Client: The target is the pEK499-p136 HEPN domain-containing protein from Flavobacteriales.

Target sequence: MDDKKIIDDRISTKLSDVNNLNVSEIRSHIIVTINQFEYYCSLILLSYFEPKKDKEYDFVKVLLNGSIIGFGGKVKLLRSLSIIDEDEFSRLMQLANIRNGFAHSLHFETLNEDNNMENGEITTKLQHSLEILSNKGEIELKNMKEWFEIFMEKSDYFLYWLPQVYEDYRINGEIRKVNKQDNYRIHK

Starting minibinder: MDLEFDEDMSFDEFEEEMNDFLQAIIEAARDPDSDDHEVHDLFVRFSRKFRKYKRRVKPTMSLREKMLLNQFWMNAPEEYIKARRKR

A model of the two together, with the target as the first chain:
């Protein structure tokens, strides 16, 4: 693929819609990000298990197929194999929860009034929200922009780290292994 | 070059410089005569510089700009890994 065309297309999109992110773009970005994390989780698992060459396709495309072992399952595998620590596990599972909320929840638009008490001006703002069913079975309304900002903040580390874990294996021949004692430190 | 990026550098300017850097790394990765460890070190430097810039400018970026910055990064390691595998 032509990298210049990819860059040019993104610049054009930026210029044409700089002030508003719509619901579809946010959902798409979250889904694509988690799918890419899943891809690297699969590559890391492939590196860890090193199936025979004639079984690599079946291992990746069949066993690790997302419809059989999804992102959350792959993250659990990485934790069980001590490739990630408890903090990294918790953070990846939190990202999975956010993706599930954006993928499955109803989107609502509300008009909020802000009353400037100093000058008496009333402004109306459009707020985008998601209706989430919590683990306690309660309906929660999440501010979509704030939740997406949390996703962006929490995904930053893994954008760089997951490919690096795989690349370190390809260069050094060793997959990362964390100490069980290090998992205890995560509570800090 | 130590790219302690100018605080006034726009996303477009940053993206252009990092894309040029990435293309150089990809071309090196495709070259069968290249040393794998040297190419890997270049990619690590690329990653470090990208993260440094991002931390500096993120507080002033819009949500859309943050999204585009992350999308740019998501493509870079995939292209690099593809280039290495084809060697």
């Amino acid at each position: 693929m032509d990298d210049k065309k990819i860059i040019d297309d993104r610049i054009s999109t930026k210029l044409s819609d700089v002030n508003n992110l719509n619901v579809s773009e946010i959902r798409s970005h979250i889904i694509v990000t988690i799918n890419q994390f899943e891809y690297y989780c699969s590559l890391i698992l492939l590196s860890y298990f090193e199936p025979k060459k004639d079984k690599e396709y079946d291992f990746v495309k069949v066993l690790l197929n997302g419809s059989i072992i999804g992102f959350g399952g792959k993250v659990k595998l990485l934790r069980s194999l001590s490739i990630i620590d408890e903090d990294e596990f918790s953070r990846l599972m939190q990202l999975a929860n956010i993706r599930n909320g954006f993928a499955h929840s109803l989107h609502f638009e509300t008009l909020n009034e802000d009353n400037n008490m100093e000058n008496g001006e009333i402004t109306t703002k459009l707020q985008h929200s998601l209706e989430i069913l919590s683990n306690k079975g309660e309906i929660e309304l999440k501010n979509m922009k704030e939740w997406f900002e949390i996703f962006m903040e929490k995904s930053d580390y893994f954008l760089y780290w997951l490919p690096q874990v795989y690349e370190d294996y390809r260069i050094n021949g060793e997959i990362r292994k964390v100490n069980k004692q290090d998992n205890y430190r995560i509570h800090k | 070059m130590d790219l302690e990026f100018d605080e006034d550098m726009s996303f477009d300017e940053f993206e252009e410089e990092m894309n040029d850097f990435l293309q150089a790394i990809i071309e090196a990765a495709r070259d069968p005569d290249s040393d794998d460890h040297e190419v890997h070190d270049l990619f690590v430097r690329f990653s470090r510089k990208f993260r440094k810039y991002k931390r500096r400018v993120k507080p002033t970026m819009s949500l859309r700009e943050k999204m585009l910055l992350n999308q740019f990064w998501m493509n870079a390691p995939e292209e690099y890994i593809k280039a290495r595998r084809k060697r």

Consultant: Every structure and outcome here is a computed prediction, not a measurement.

Client: The first mutant changes binder glutamine 23 to asparagine, methionine 67 to tyrosine, asparagine 75 to glutamate and tyrosine 80 to histidine. Met67 packs against target Leu21, His29 and Phe148, Tyr80 hydrogen-bonds to target Glu167, and the others lack steady contacts. Does binding rise?

Consultant: No, predicted binding falls sharply, with no reliable placement on the target. Disturbing two interface residues may be responsible, but no single substitution can be blamed.

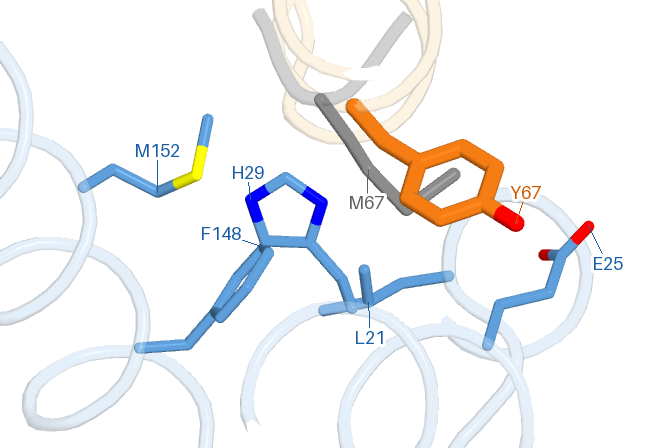
Methionine 67 to tyrosine, with the old side chain gray, the new one orange and target residues, including Leu21, His29 and Phe148, blue. Each close-up shows one of several predicted models, with close polar atoms joined by dashes; the description keeps to bonds found in a majority of the models.

Client: Take glutamate 15 to glutamine, lysine 66 to alanine, methionine 67 to valine and phenylalanine 72 to glutamine. Apart from Met67, only Lys66 reaches the target, grazing Met152. Gain, loss or neutral?

Consultant: A large predicted loss, again without a credible complex. Reduced hydrophobic packing could contribute, though the causes are entangled.

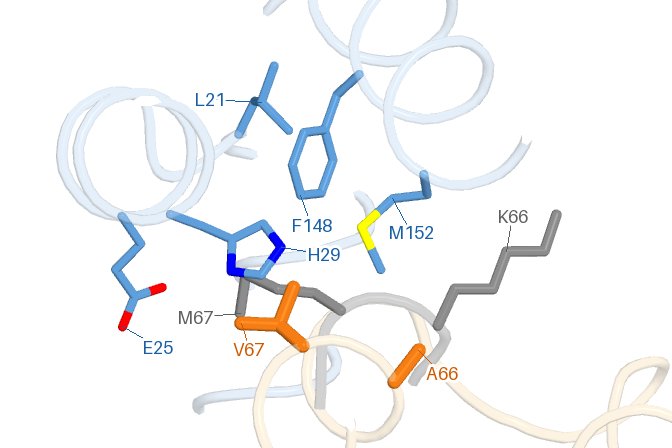
Methionine 67 to valine and lysine 66 to alanine, near target Phe148 and Met152.

Client: Next come glutamine 23 to aspartate, leucine 63 to valine, arginine 64 to methionine and phenylalanine 72 to valine. Leu63 contacts target Leu21, Lys145, Phe148 and Glu149; Arg64 contacts target Asn20's backbone, Leu21 and Glu25. A step backward?

Consultant: Yes, modelled binding worsens greatly, and the placement is uncertain. Methionine cannot keep the salt bridge to Glu25, which is one possible cause. The starting design remains the running best.

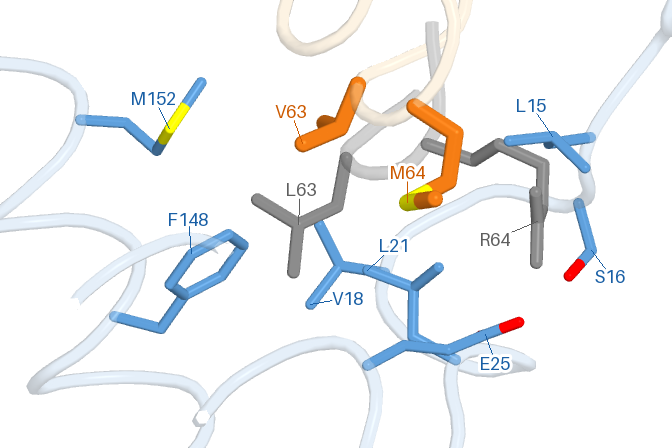
Arginine 64 to methionine and leucine 63 to valine, near target Leu21, Glu25 and Phe148.

Client: Should I expect a boost from arginine 64 to lysine alone, at that salt bridge?

Consultant: Yes, a boost is predicted, and this becomes the running best. Lysine keeps the positive charge and the same partners, while binder Met74 picks up target Val32. The contacts don't clearly explain the gain.

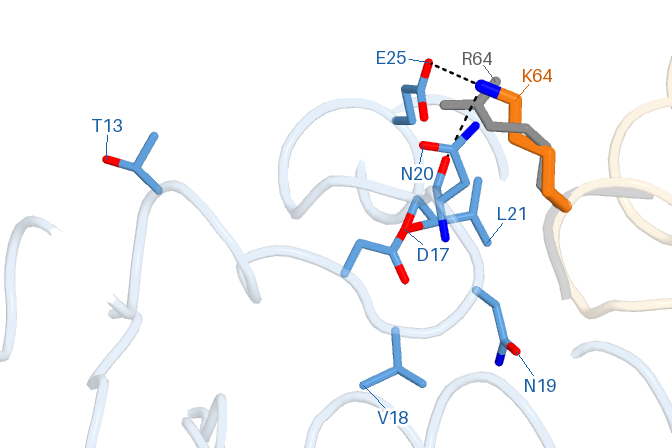
Arginine 64 to lysine, near target Asn20, Leu21 and Glu25.

Client: In the binder's second helix, His40 hydrogen-bonds to target Glu167 and rests on Ile171. Does binding rise with histidine 40 to arginine?

Consultant: No, it is predicted to fall. Arginine keeps Ile171 but trades the hydrogen bond for a salt bridge to target Asp168, apparently a poor exchange in this design.

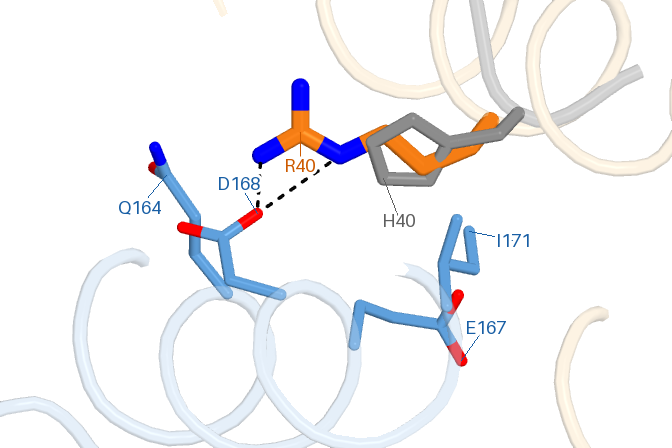
Histidine 40 to arginine, near target Glu167, Asp168 and Ile171.

Client: How would you label leucine 63 to tyrosine? The leucine lies against target Lys145, Phe148 and Glu149.

Consultant: A large predicted loss. Tyrosine loses Glu149, and binder Gln71 loses its hydrogen bond to target His29. The ring may be too bulky here, disturbing contacts along the third helix.

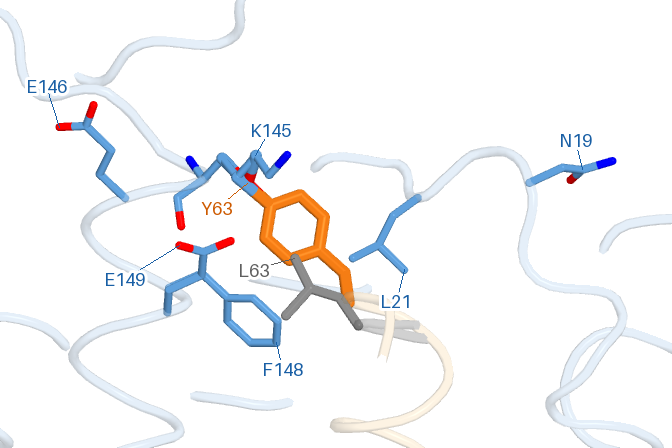
Leucine 63 to tyrosine, near target Lys145, Phe148 and Glu149.

Client: Would arginine 84 to phenylalanine be a step backward? Late in the third helix, that arginine lies against target Arg170.

Consultant: No, a predicted step forward, and the new running best. Phenylalanine still packs against Arg170, probably benefiting from the removal of repulsion between positive charges. Binder Pro77 also gains contact with target Tyr40.

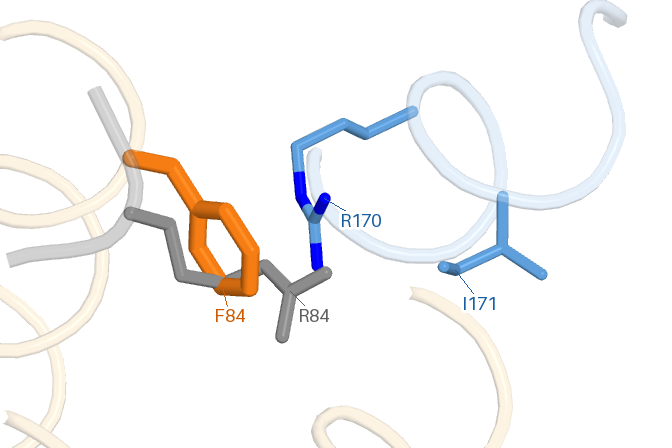
Arginine 84 to phenylalanine, beside target Arg170 and Ile171.

Client: Arg51, in the binder's second helix, leans on target Tyr160. Should arginine 51 to phenylalanine boost binding?

Consultant: No, expect little change, so it isn't kept. The ring also meets Tyr160, but binder Phe50 and Lys54 lose their contacts with that tyrosine. New contacts elsewhere may balance those losses.

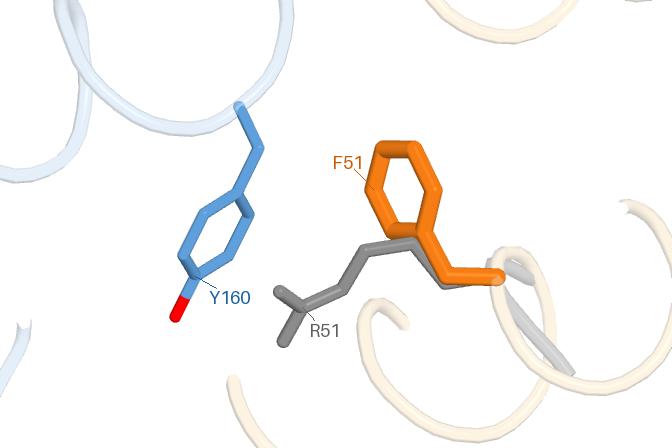
Arginine 51 to phenylalanine, beside target Tyr160.

Client: Does binding rise with methionine 67 to valine alone? The methionine now spans target Leu21, Glu25, His29 and Phe148.

Consultant: No, predicted binding falls. Valine keeps His29 and Phe148 and adds target Met152, but loses Leu21 and Glu25. It probably lacks the reach to cover this patch, and its branched shape suits a helix less well.

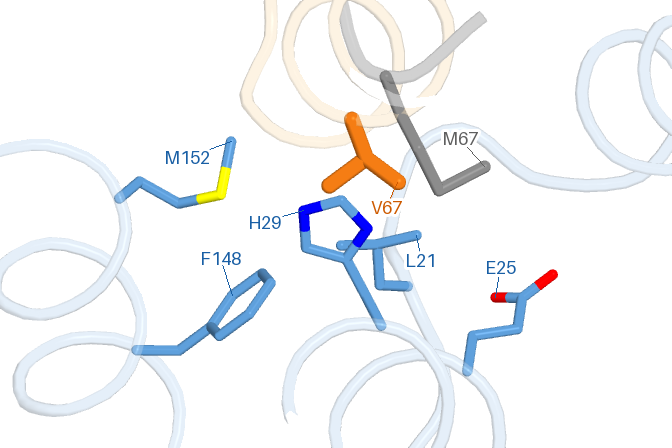
Methionine 67 to valine, near target Leu21, Glu25, His29, Phe148 and Met152.

Client: Binder Ile81 nestles against target Tyr40, Leu43 and Tyr166. Is isoleucine 81 to proline a gain, a loss or neutral?

Consultant: A large predicted loss. The binder shifts, proline only brushes Tyr40, and neighbouring binder residues lose contacts. Proline lacks the backbone hydrogen a helix needs, so it likely distorts the helix as well as removing hydrophobic bulk.

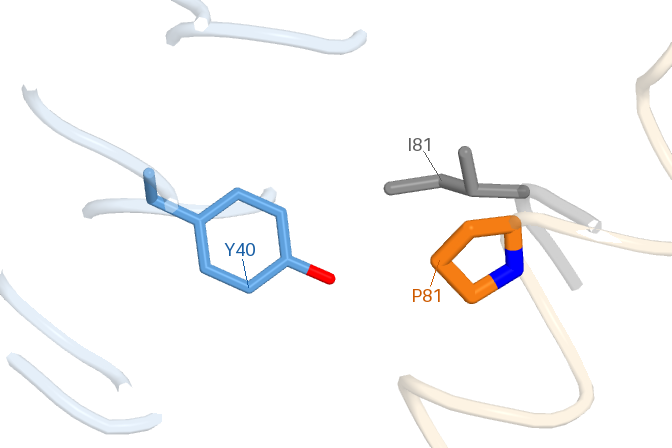
Isoleucine 81 to proline near target Tyr40, with the old binder laid onto the new pose.

Client: With Phe84 in place, would histidine 40 to arginine be a step backward? The histidine still touches target Glu167 and Ile171.

Consultant: No, more like standing still in the prediction, so the running best stays. The Asp168 salt bridge again replaces the hydrogen bond. The contacts don't reveal why the exchange is now tolerated.

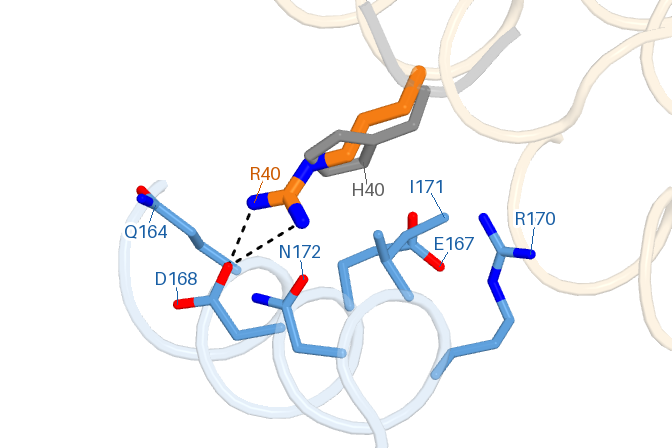
Histidine 40 to arginine, near target Glu167, Asp168, Arg170 and Ile171.

Client: Should I expect a boost from histidine 40 to arginine together with arginine 48 to aspartate, serine 62 to threonine and proline 77 to serine? Pro77 touches target Tyr40 and Pro163; Arg48 and Ser62 have no steady partners.

Consultant: Yes, a boost is predicted, and all four enter the running best. Binder Arg40 contacts target Glu167, Asp168 and Ile171, Ser77 hydrogen-bonds to target Tyr40, and Phe84 extends onto Glu167 and Ile171. Removing proline may ease the helix, but the credit belongs to the combination.

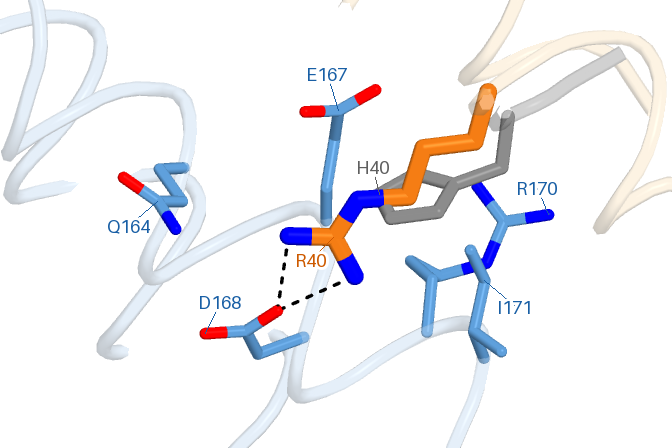
Histidine 40 to arginine, near target Gln164, Glu167, Asp168 and Ile171.

Client: Binder Glu78 hydrogen-bonds to target Gln36 and, through its backbone, to Tyr40. Does binding rise with glutamate 78 to aspartate?

Consultant: No, predicted binding stays flat, and glutamate remains. The shorter aspartate only skims target Gln36, Tyr39 and Tyr40, suggesting those bonds contribute little.

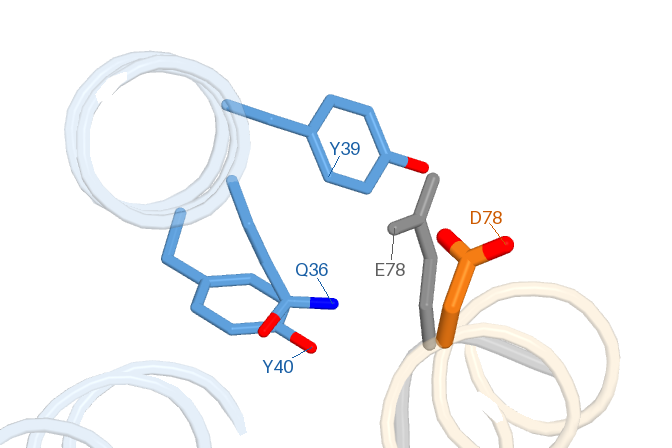
Glutamate 78 to aspartate, near target Gln36, Tyr39 and Tyr40.

Client: Please label methionine 67 to valine, serine 77 to alanine, glutamate 78 to lysine and arginine 85 to alanine together. The first three hold the contacts described; Arg85 touches target Leu43, Tyr166 and Arg170.

Consultant: Neutral in the prediction, and not kept. Val67 trades target Leu21 for Met152, positions 77 and 78 lose their hydrogen bonds, and Ala85 loses Leu43. Valine's earlier penalty isn't evident, which the contacts leave unexplained.

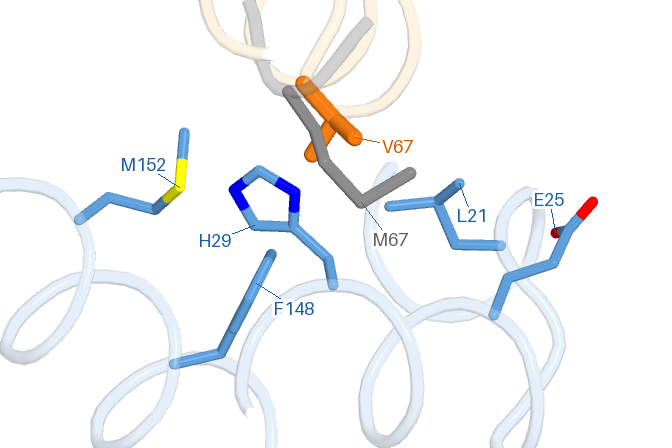
Methionine 67 to valine, near target Leu21, His29, Phe148 and Met152.

Client: Would arginine 85 to alanine alone, at that same patch, be a step backward?

Consultant: No, modelled binding holds steady, and the running best stands. Alanine retains target Tyr166 and the backbone hydrogen bond to Arg170, so the long side chain seems dispensable.

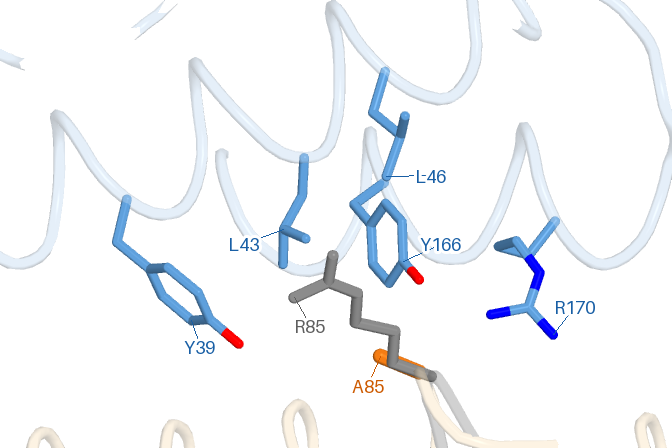
Arginine 85 to alanine, near target Leu43, Tyr166 and Arg170.

Client: Should I expect arginine 51 to tryptophan, against target Tyr160, to boost binding?

Consultant: No, expect no real change, so arginine stays. Tryptophan adds target Asp156 and Leu159, but binder Phe50, Lys54 and Trp73 lose contacts with Tyr160. Like phenylalanine, it seems to gain at its neighbours' expense.

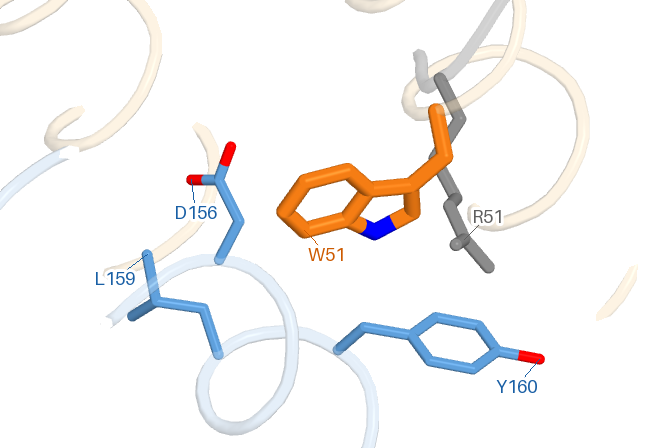
Arginine 51 to tryptophan, near target Asp156, Leu159 and Tyr160.

Client: Consider methionine 74 to tyrosine, serine 77 to threonine, isoleucine 81 to valine and arginine 87 to tyrosine. On the target, Met74 covers Val32, Thr33, Gln36 and Leu159; Ser77 bonds to Tyr40; Ile81 covers Tyr40, Pro163, Tyr166 and Glu167; and Arg87 makes a backbone bond to Arg170. Does binding rise?

Consultant: No, predicted binding falls steeply. Both tyrosines find new partners and Thr77 keeps its bond, but Val81 loses Pro163 and Glu167, while binder Lys64, Asn70 and Gln71 lose packing. Tyr74 might crowd the helix, though its effect isn't isolated.

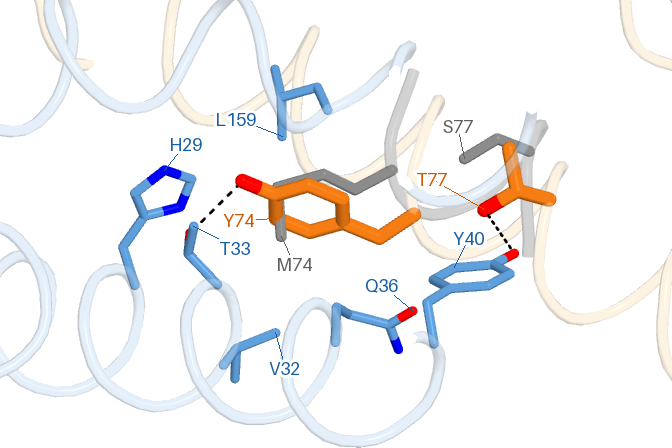
Methionine 74 to tyrosine and serine 77 to threonine, near target His29, Thr33, Gln36 and Tyr40.

Client: Which design comes out best, and what does this target want?

Consultant: The best carries Arg40, Asp48, Thr62, Lys64, Ser77 and Phe84. It is predicted to bind far better than the start, with a confidently modelled interface.

Final sequence: MDLEFDEDMSFDEFEEEMNDFLQAIIEAARDPDSDDHEVRDLFVRFSDKFRKYKRRVKPTMTLKEKMLLNQFWMNASEEYIKAFRKR

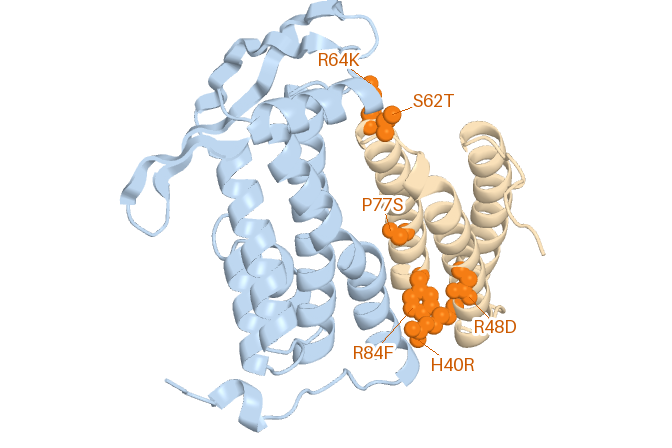
The final complex, with the target pale blue, the binder pale orange and side chains that differ from the start as orange spheres.

Consultant: The predictions favor a hydrophobic stripe along the binder's third helix: leucine at 63 and, less strictly, methionine at 67 against target Leu21 and Phe148, and isoleucine at 81 against target Tyr40 and Tyr166. Binder Trp73 and Met74 cover target Leu159, though neither is changed alone.

They also favor lysine at 64 facing target Glu25, and an uncharged ring at 84 beside target Arg170. Binder Arg40 and Ser77 are supported only as part of a combination, while positions 51, 78 and 85 tolerate the substitutions tried. The predictions argue against tyrosine at 63, proline at 81 and a positive charge at 84.